# Editing a nanobody against a plant beta-galactosidase

The surface covered by the nanobody combined short helices, neighboring loops and a stretch of strand, and was rich in charged side chains. It belonged to a beta-galactosidase from Pentapetalae, whose sequence here may represent a single domain. All structures and binding outcomes below were computed, and none was measured in an experiment.

Target sequence: MQASGKVDKPLRPRAHLSCAPGQKITSIKFASFGTPEGVCGSFQQGSCHARHSYDAFEKNCVGQESCSVSVTPENFGGDPCRNVLKKLSVEAICS

Starting nanobody: QVQLVESGGGLVQPGGSLRLSCAASRSISSFYSMGWYRQAPGKERESVASHYRSGRTDYADSVKGRFTISRDNAKNTVYLQMNSLKPEDTAVYYCTTSNLGSSEYSWGQGTQVTVSS

Computed backbone of the complex, before any changes:
């Protein structure tokens, strides 16, 4: 079971991930704040990727049934590329 | 709540070196990460270097090879050795920590580093 989230034009939103009842997030399969491409199951980094994207979700979500992470450039290590519309793609593995 | 106190900033010429220190009010061995962010005038804060509980380190591309992060668990202190400093390294440098289960960082008050002829 996978969980994913995507945020375009964030106005300080939160990304929410959750697993089915009885399951927990066991790993972060993909996380990129910047210009990720693709859809759930086939996400890829683009040319703009915040260095701490995985860490932000790993520390908040692994071991949890659900989690909520503030989507701010600071939480992901800073703005990875100025003057570019940023979005977030994240995918976790539940089991 | 942890308190973080930075020191070691100052004025230095291009090519010079500084060593920043960050003393934590409690044990640093349990944090998910400790590290340094910087904020230059008119810019947002950005991560410069991080030291993770696992022992992994991470650096911004602009400082790789020049900056080294280290920690001393016995002194609850994290260091940033900054060599070959450039004018673009001028910023306020903040010590940060993060913990499992939280999206929030703890921040020090910052220490000014100025690289100028």
């Amino acid at each position: 079971m996978q969980a994913s989230g995507k945020v375009d034009k964030p106005l300080r939103p939160r990304a929410h991930l959750s697993c089915a009842p009885g399951q927990k997030i066991t790993s972060i399969k993909f996380a990129s704040f910047g210009t990720p491409e693709g859809v759930c199951g086939s996400f890829q980094q683009g040319s703009c990727h915040a260095r701490h994207s995985y860490d932000a979700f790993e520390k908040n979500c692994v071991g949890q049934e659900s989690c909520s992470v503030s989507v701010t450039p600071e939480n992901f290590g800073g703005d990875p590329c100025r003057n570019v519309l940023k979005k977030l793609s994240v995918e976790a593995i539940c089991s | 709540q942890v308190q973080l106190v930075e020191s070691g900033g100052g004025l230095v010429q291009p090519g010079g070196s500084l060593r920043l220190s960050c003393a934590a009010s409690r044990s640093i061995s349990s944090f998910y990460s400790m590290g340094w962010y910087r904020q230059a005038p008119g810019k947002e804060r950005e991560s410069v270097a991080s030291h993770y509980r696992s022992g992994r380190t991470d650096y911004a591309d602009s400082v790789k090879g020049r900056f080294t992060i280290s920690r001393d668990n016995a002194k609850n202190t994290v260091y940033l050795q900054m060599n070959s400093l450039k004018p673009e390294d001028t910023a306020v440098y903040y010590c940060t920590t993060s913990n499992l289960g939280s999206s929030e960082y703890s921040w020090g008050q910052g220490t000014q580093v100025t690289v100028s002829s």

Numbering is sequential along each chain and follows no antibody scheme, and all edits were made in the binder. Initially, its CDR1 and CDR2 loops met target R51, H52, D55, E58 and K59. CDR3 ran past target K59, N60, V69 and N75, while the framework reached target R51, H52, E74 and G77.

## The CDR1 tyrosine and the CDR3 loop

Design 1, Y32->F/Y59->I, was computed to be strongly unfavorable relative to the start, which served as the running best. Binder Y32 had hydrogen-bonded to target D55 and E58 and packed against target D55 and K59, whereas binder Y59 only grazed target R51. The variant had no reliable pose. Phenylalanine lacks the hydroxyl needed for those bonds, a plausible cause that the paired edits could not establish.

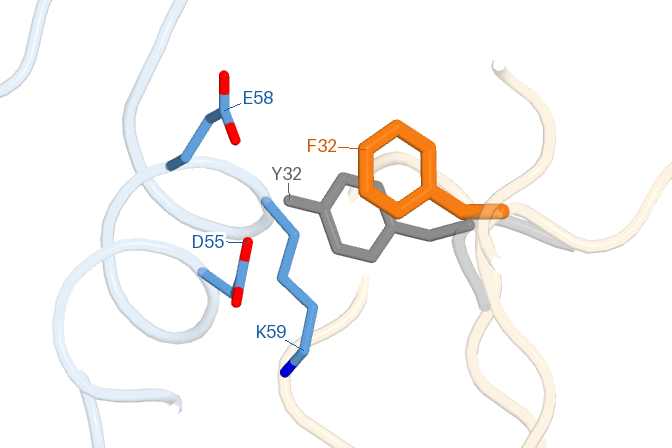
Y32->F overlaid on the earlier pose, with the old side chain gray, the new one orange and target D55, E58 and K59 blue. Only one of the repeated predictions is pictured each time, with dashes for its possible hydrogen bonds; only those that persist from model to model count as bonds in the text.

Design 2 introduced S103->G/Y105->R and was also computed to be highly unfavorable. Binder S103 had made a backbone hydrogen bond to target N60 and rested on target V69, while binder Y105 packed against target N75 and bonded to its backbone. No dependable complex emerged. Glycine may have loosened CDR3, or arginine may have been a poor substitute for the ring.

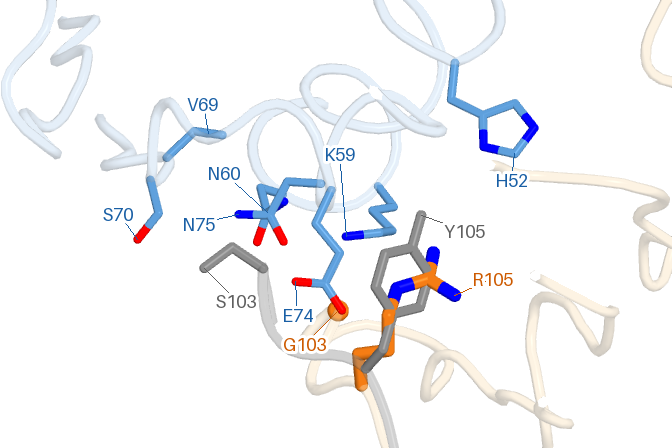
S103->G/Y105->R on the earlier pose, with target H52, K59, N60, V69, S70, E74 and N75.

For design 3, Y32->W/Y105->D, the computed effect was very unfavorable, and the binder could not be placed with confidence. Tryptophan probably could not reproduce the tyrosine's bonds to target D55 and E58. Aspartate also removed the ring beside target N75 and may have brought a repelling charge near target E74.

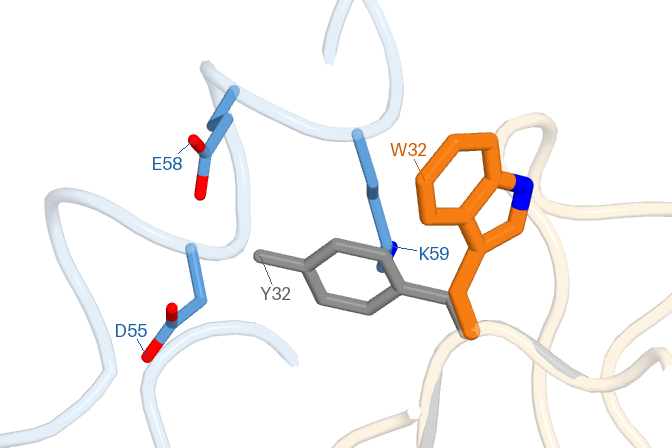
Y32->W on the earlier pose, beside target D55, E58 and K59.

G101->S/S102->T, in design 4, was computed to be strongly unfavorable. Both original residues had hydrogen-bonded through their backbones, binder G101 to target K59 and binder S102 to target N60. The new pose was uncertain. Glycine permits backbone angles that other residues resist, and threonine's branching restricts them, so either edit could have distorted the loop.

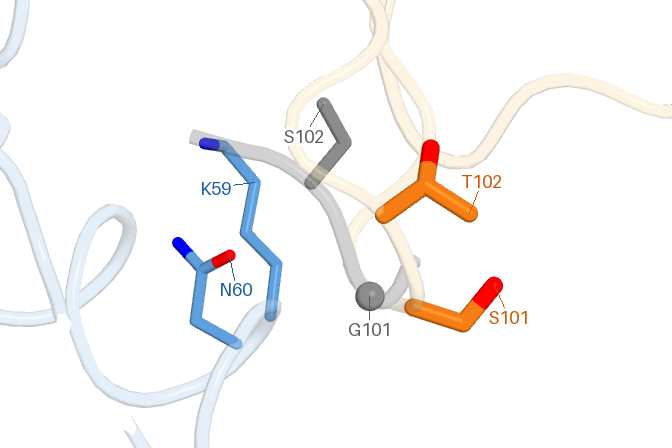
G101->S/S102->T on the earlier pose, with target K59 and N60.

## The charged patch and its CDR3 flank

Design 5 carried D58->E/S98->H and was computed to be markedly unfavorable. Binder D58 had formed a salt bridge with target R51 and a hydrogen bond with target H52, and binder S98 lay against target K59. No trustworthy pose remained. Since glutamate kept the charge, its extra length or the bulk of histidine was the likelier problem.

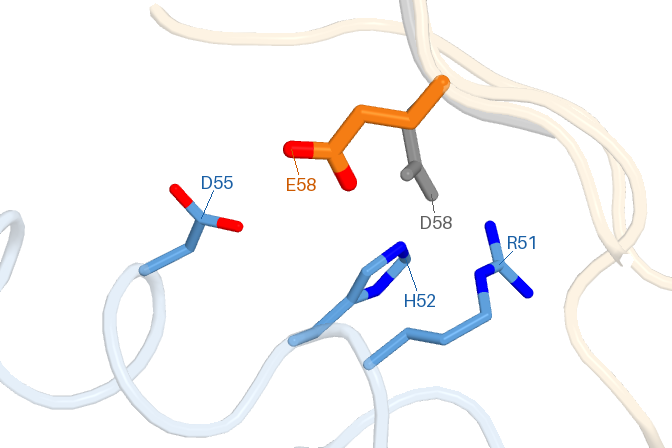
D58->E on the earlier pose, near target R51, H52 and D55.

In design 6, D58->Q/G101->N was likewise computed to be strongly unfavorable, leaving the complex unresolved. Neutral glutamine could not preserve the salt bridge to target R51, and asparagine may have strained the backbone that bonded to target K59.

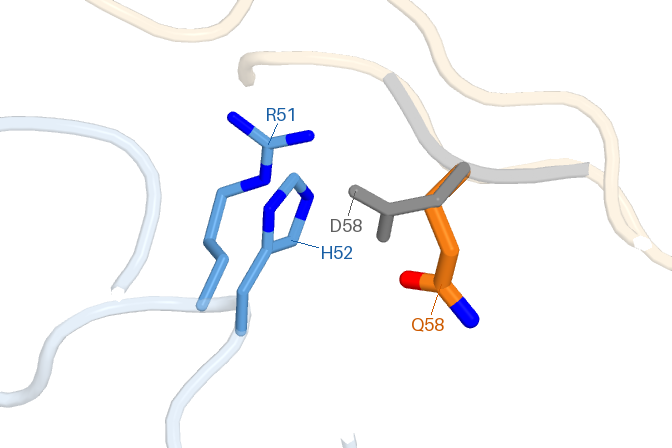
D58->Q on the earlier pose, near target R51 and H52.

Design 7, Y32->W/Y59->W, was computed to be highly unfavorable. Bulky indoles replaced both the hydrogen-bond donor to target D55 and E58 and the ring that skimmed target R51. No reliable placement was found, consistent with a need for tyrosine at binder position 32.

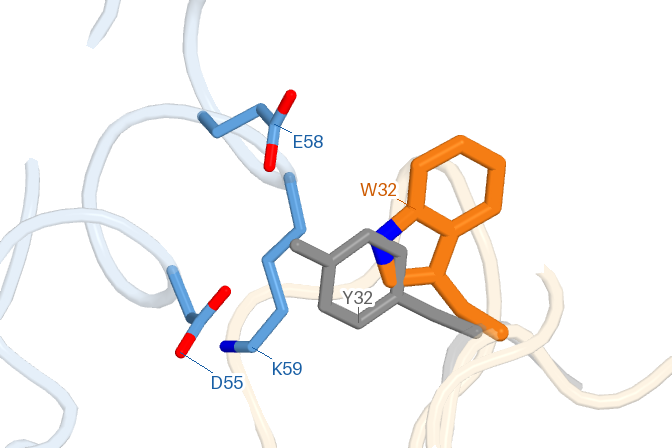
Y32->W overlaid on the earlier pose, with target D55, E58 and K59.

The combination Y32->M/S103->T/Y105->F in design 8 was computed to be very unfavorable. It removed the hydroxyls that had bonded to target D55, E58 and the N75 backbone, and added a branched side chain beside target N60. Without a credible pose, the cost could not be assigned to any one edit.

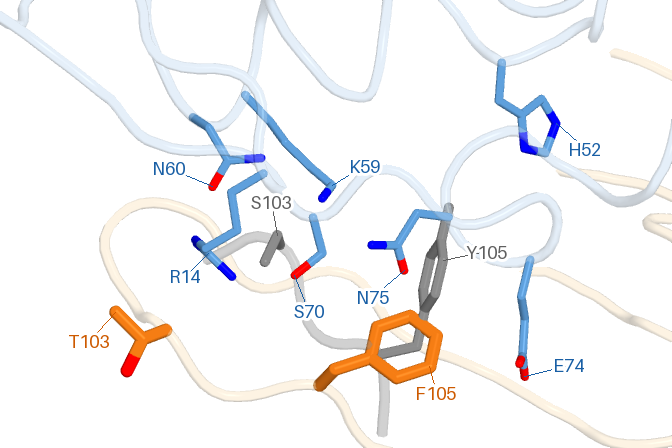
S103->T/Y105->F on the earlier pose, with target residues including N60, S70, E74 and N75.

## CDR2 and CDR3 around target H52, D55 and K59

Design 9, S50->Q/L100->Y, was computed to be favorable and became the running best. Binder S50 had scarcely reached target H52, whereas the longer glutamine packed against it. At binder position 100, leucine had packed against target K59, but tyrosine only brushed it. The added reach in CDR2 was a possible explanation, although neither edit was tested alone.

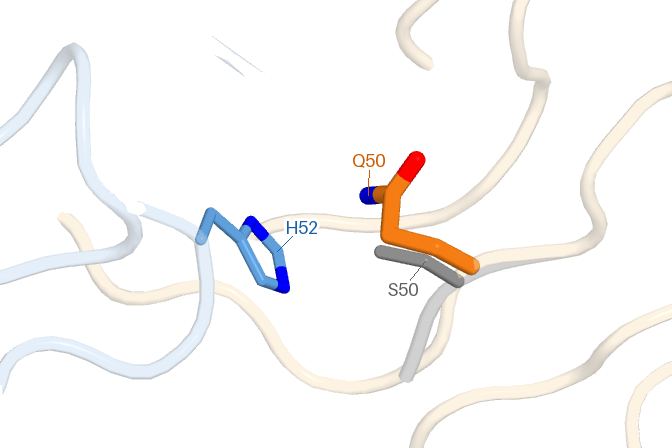
S50->Q beside target H52.

Made on that new background, design 10, Y59->D/Y100->F/S102->G, was computed to be strongly unfavorable. Binder Y59 and Y100 had made only marginal contact with target R51 and K59, respectively, but the binder S102 backbone bonded to target K59 and N60. The pose became uncertain, perhaps because a second consecutive glycine made CDR3 too flexible.

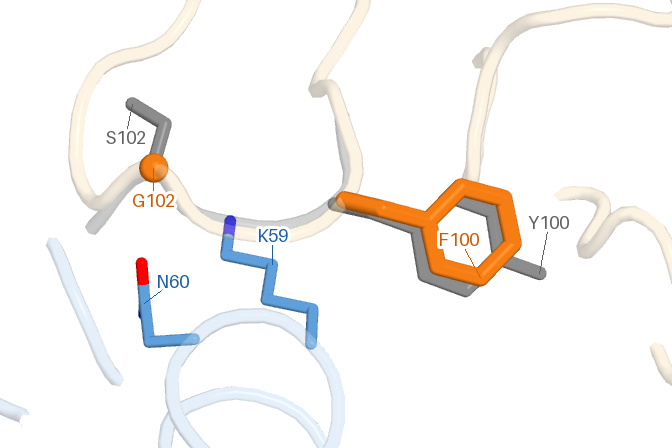
Y100->F/S102->G with target K59 and N60.

With Y52->F/N99->A, design 11 was computed to be favorable, and both edits were carried forward. Binder F52 kept the packing against target D55 without the former hydrogen bond, so that hydroxyl appeared dispensable. Alanine, like the asparagine before it, hardly touched target K59. Nearby, binder Y100 gained packing against that lysine and binder S102 lost its backbone bond to it. These exchanges did not clearly explain the gain.

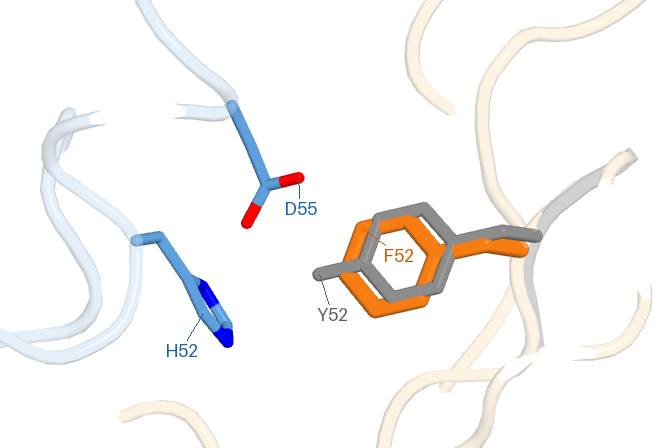
Y52->F with target H52 and D55.

Design 12, F52->N/D58->E/Y105->W, was computed to be highly unfavorable and gave no dependable complex. It removed the ring lying on target D55, lengthened the acid paired with target R51, and enlarged a residue that by then only skimmed target K59, E74 and N75. Both designs containing D58->E had thus fared poorly, suggesting that the salt bridge's geometry mattered.

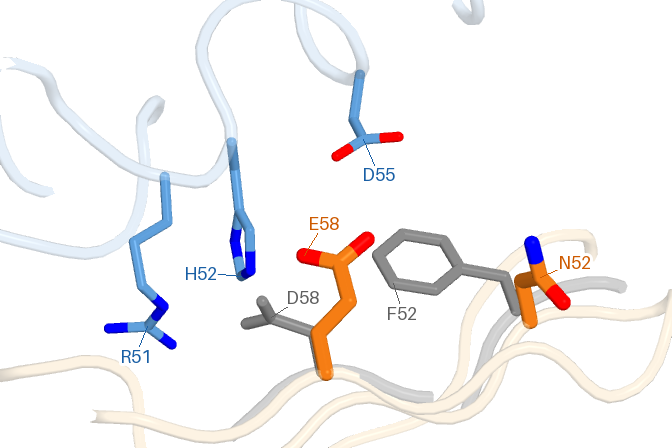
F52->N/D58->E on the earlier pose, with target R51, H52 and D55.

In design 13, Y59->L/Y100->L was computed to be unfavorable. Binder position 59 stayed in faint contact with target R51, while the restored leucine at position 100 lost most of the tyrosine's packing against target K59. That loss may have contributed, but leucine had packed there in the starting design, so the contact seemed to depend on its surroundings.

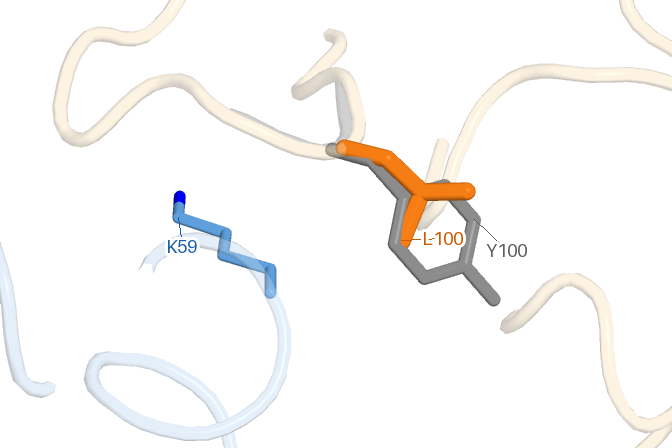
Y100->L beside target K59.

Design 14 combined Y32->M/S98->A and was computed to be strongly unfavorable. Binder Y32 had bonded to target D55 and E58, and both replaced residues had rested against target K59. The variant could not be placed reliably. As with phenylalanine and tryptophan at position 32, the missing tyrosine hydroxyl was a reasonable suspect.

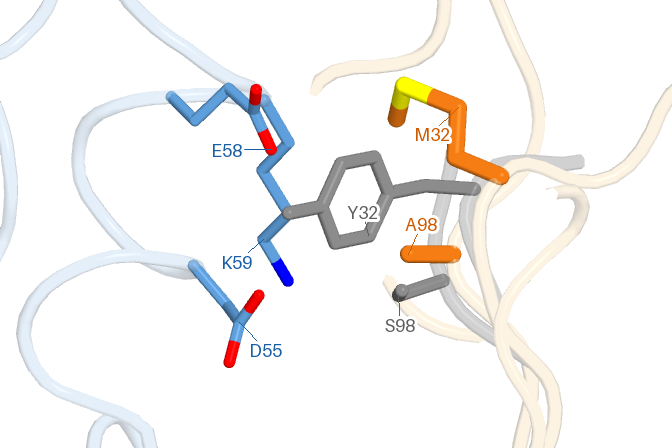
Y32->M/S98->A on the earlier pose, with target D55, E58 and K59.

## The target helices and adjoining strands

M34->N/Q50->S/S103->L, in design 15, was computed to be unfavorable. Binder position 34 had no consistent target contact before or after, and position 50 only grazed target H52 with either residue. Leucine at position 103 traded the backbone bond to target N60 for packing, and binder Y100 stopped packing against target K59. These losses may have mattered, as may a polar asparagine at a position usually buried in the nanobody core.

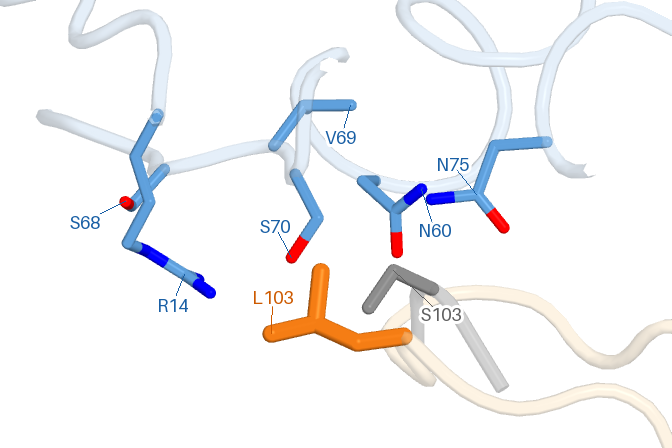
S103->L with target R14, N60, S68, V69, S70 and N75.

For design 16, F52->W/R56->T/A99->G, the computed effect was very unfavorable. Binder F52 had packed against target D55 while binder R56 formed a salt bridge with it, and binder A99 lay at the edge of target K59. No convincing pose was obtained. Loss of the positive charge was a plausible cause, alongside crowding by tryptophan or loosening by glycine.

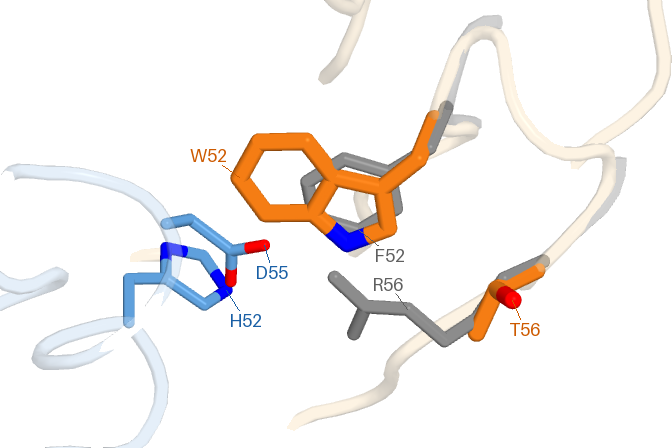
F52->W/R56->T on the earlier pose, with target H52 and D55.

Design 17, Y59->Q/S103->D/Y105->M, was computed to be favorable and replaced design 11 as the running best. Binder D103 kept the backbone bond to target N60, added a salt bridge to target R14, and hydrogen-bonded to the side chain and backbone of target S70. Binder M105 packed against target E74, where tyrosine had made only glancing contact. Binder Q59 remained peripheral to target R51, and binder Y100 lost its packing against target K59. The aspartate's polar network was the most suggestive explanation, though its contribution was not isolated.

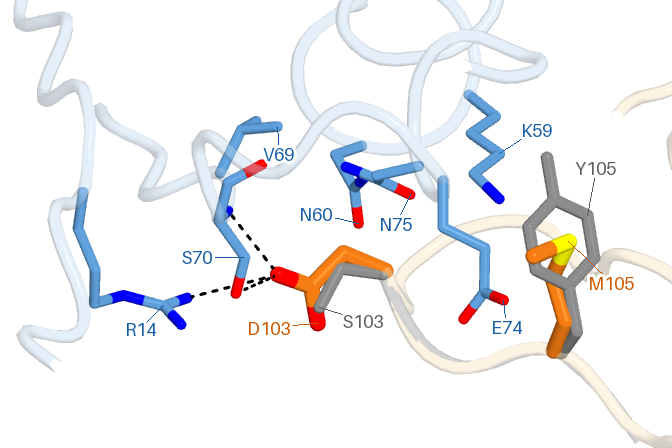
S103->D/Y105->M with target R14, K59, N60, V69, S70, E74 and N75.

## The whole interface

Design 17 was the best overall. It had a confidently modelled interface and was computed to be far more favorable than the start, from which it differed by S50->Q/Y52->F/Y59->Q/N99->A/L100->Y/S103->D/Y105->M.

Final nanobody: QVQLVESGGGLVQPGGSLRLSCAASRSISSFYSMGWYRQAPGKERESVAQHFRSGRTDQADSVKGRFTISRDNAKNTVYLQMNSLKPEDTAVYYCTTSAYGSDEMSWGQGTQVTVSS

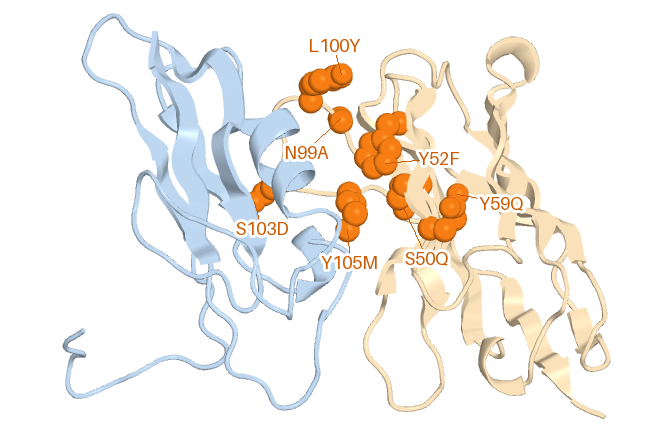
The final complex, with the target pale blue, the binder pale orange and side chains that differ from the start shown as orange spheres.

Because edits always came in groups, preferences at single positions remained inferences. Around the charged patch, the predictions favored a binder with tyrosine at 32 to bond to target D55 and E58, arginine at 56 to pair with target D55, and aspartate at 58 to meet target R51 and H52. A phenyl ring sufficed at binder position 52, and glutamine at 50 could reach target H52.

In CDR3, the predictions favored keeping binder S98, G101 and S102 against target K59 and N60, with a short acid at 103 facing target R14 and S70 and a flexible nonpolar side chain at 105 against target E74. Binder framework residues Y37, R45, S47 and W107 also carried contacts but were never varied. The predictions argued against designs that replaced binder Y32 or G101, lengthened or neutralized D58, removed the charge of R56, or added glycines to CDR3.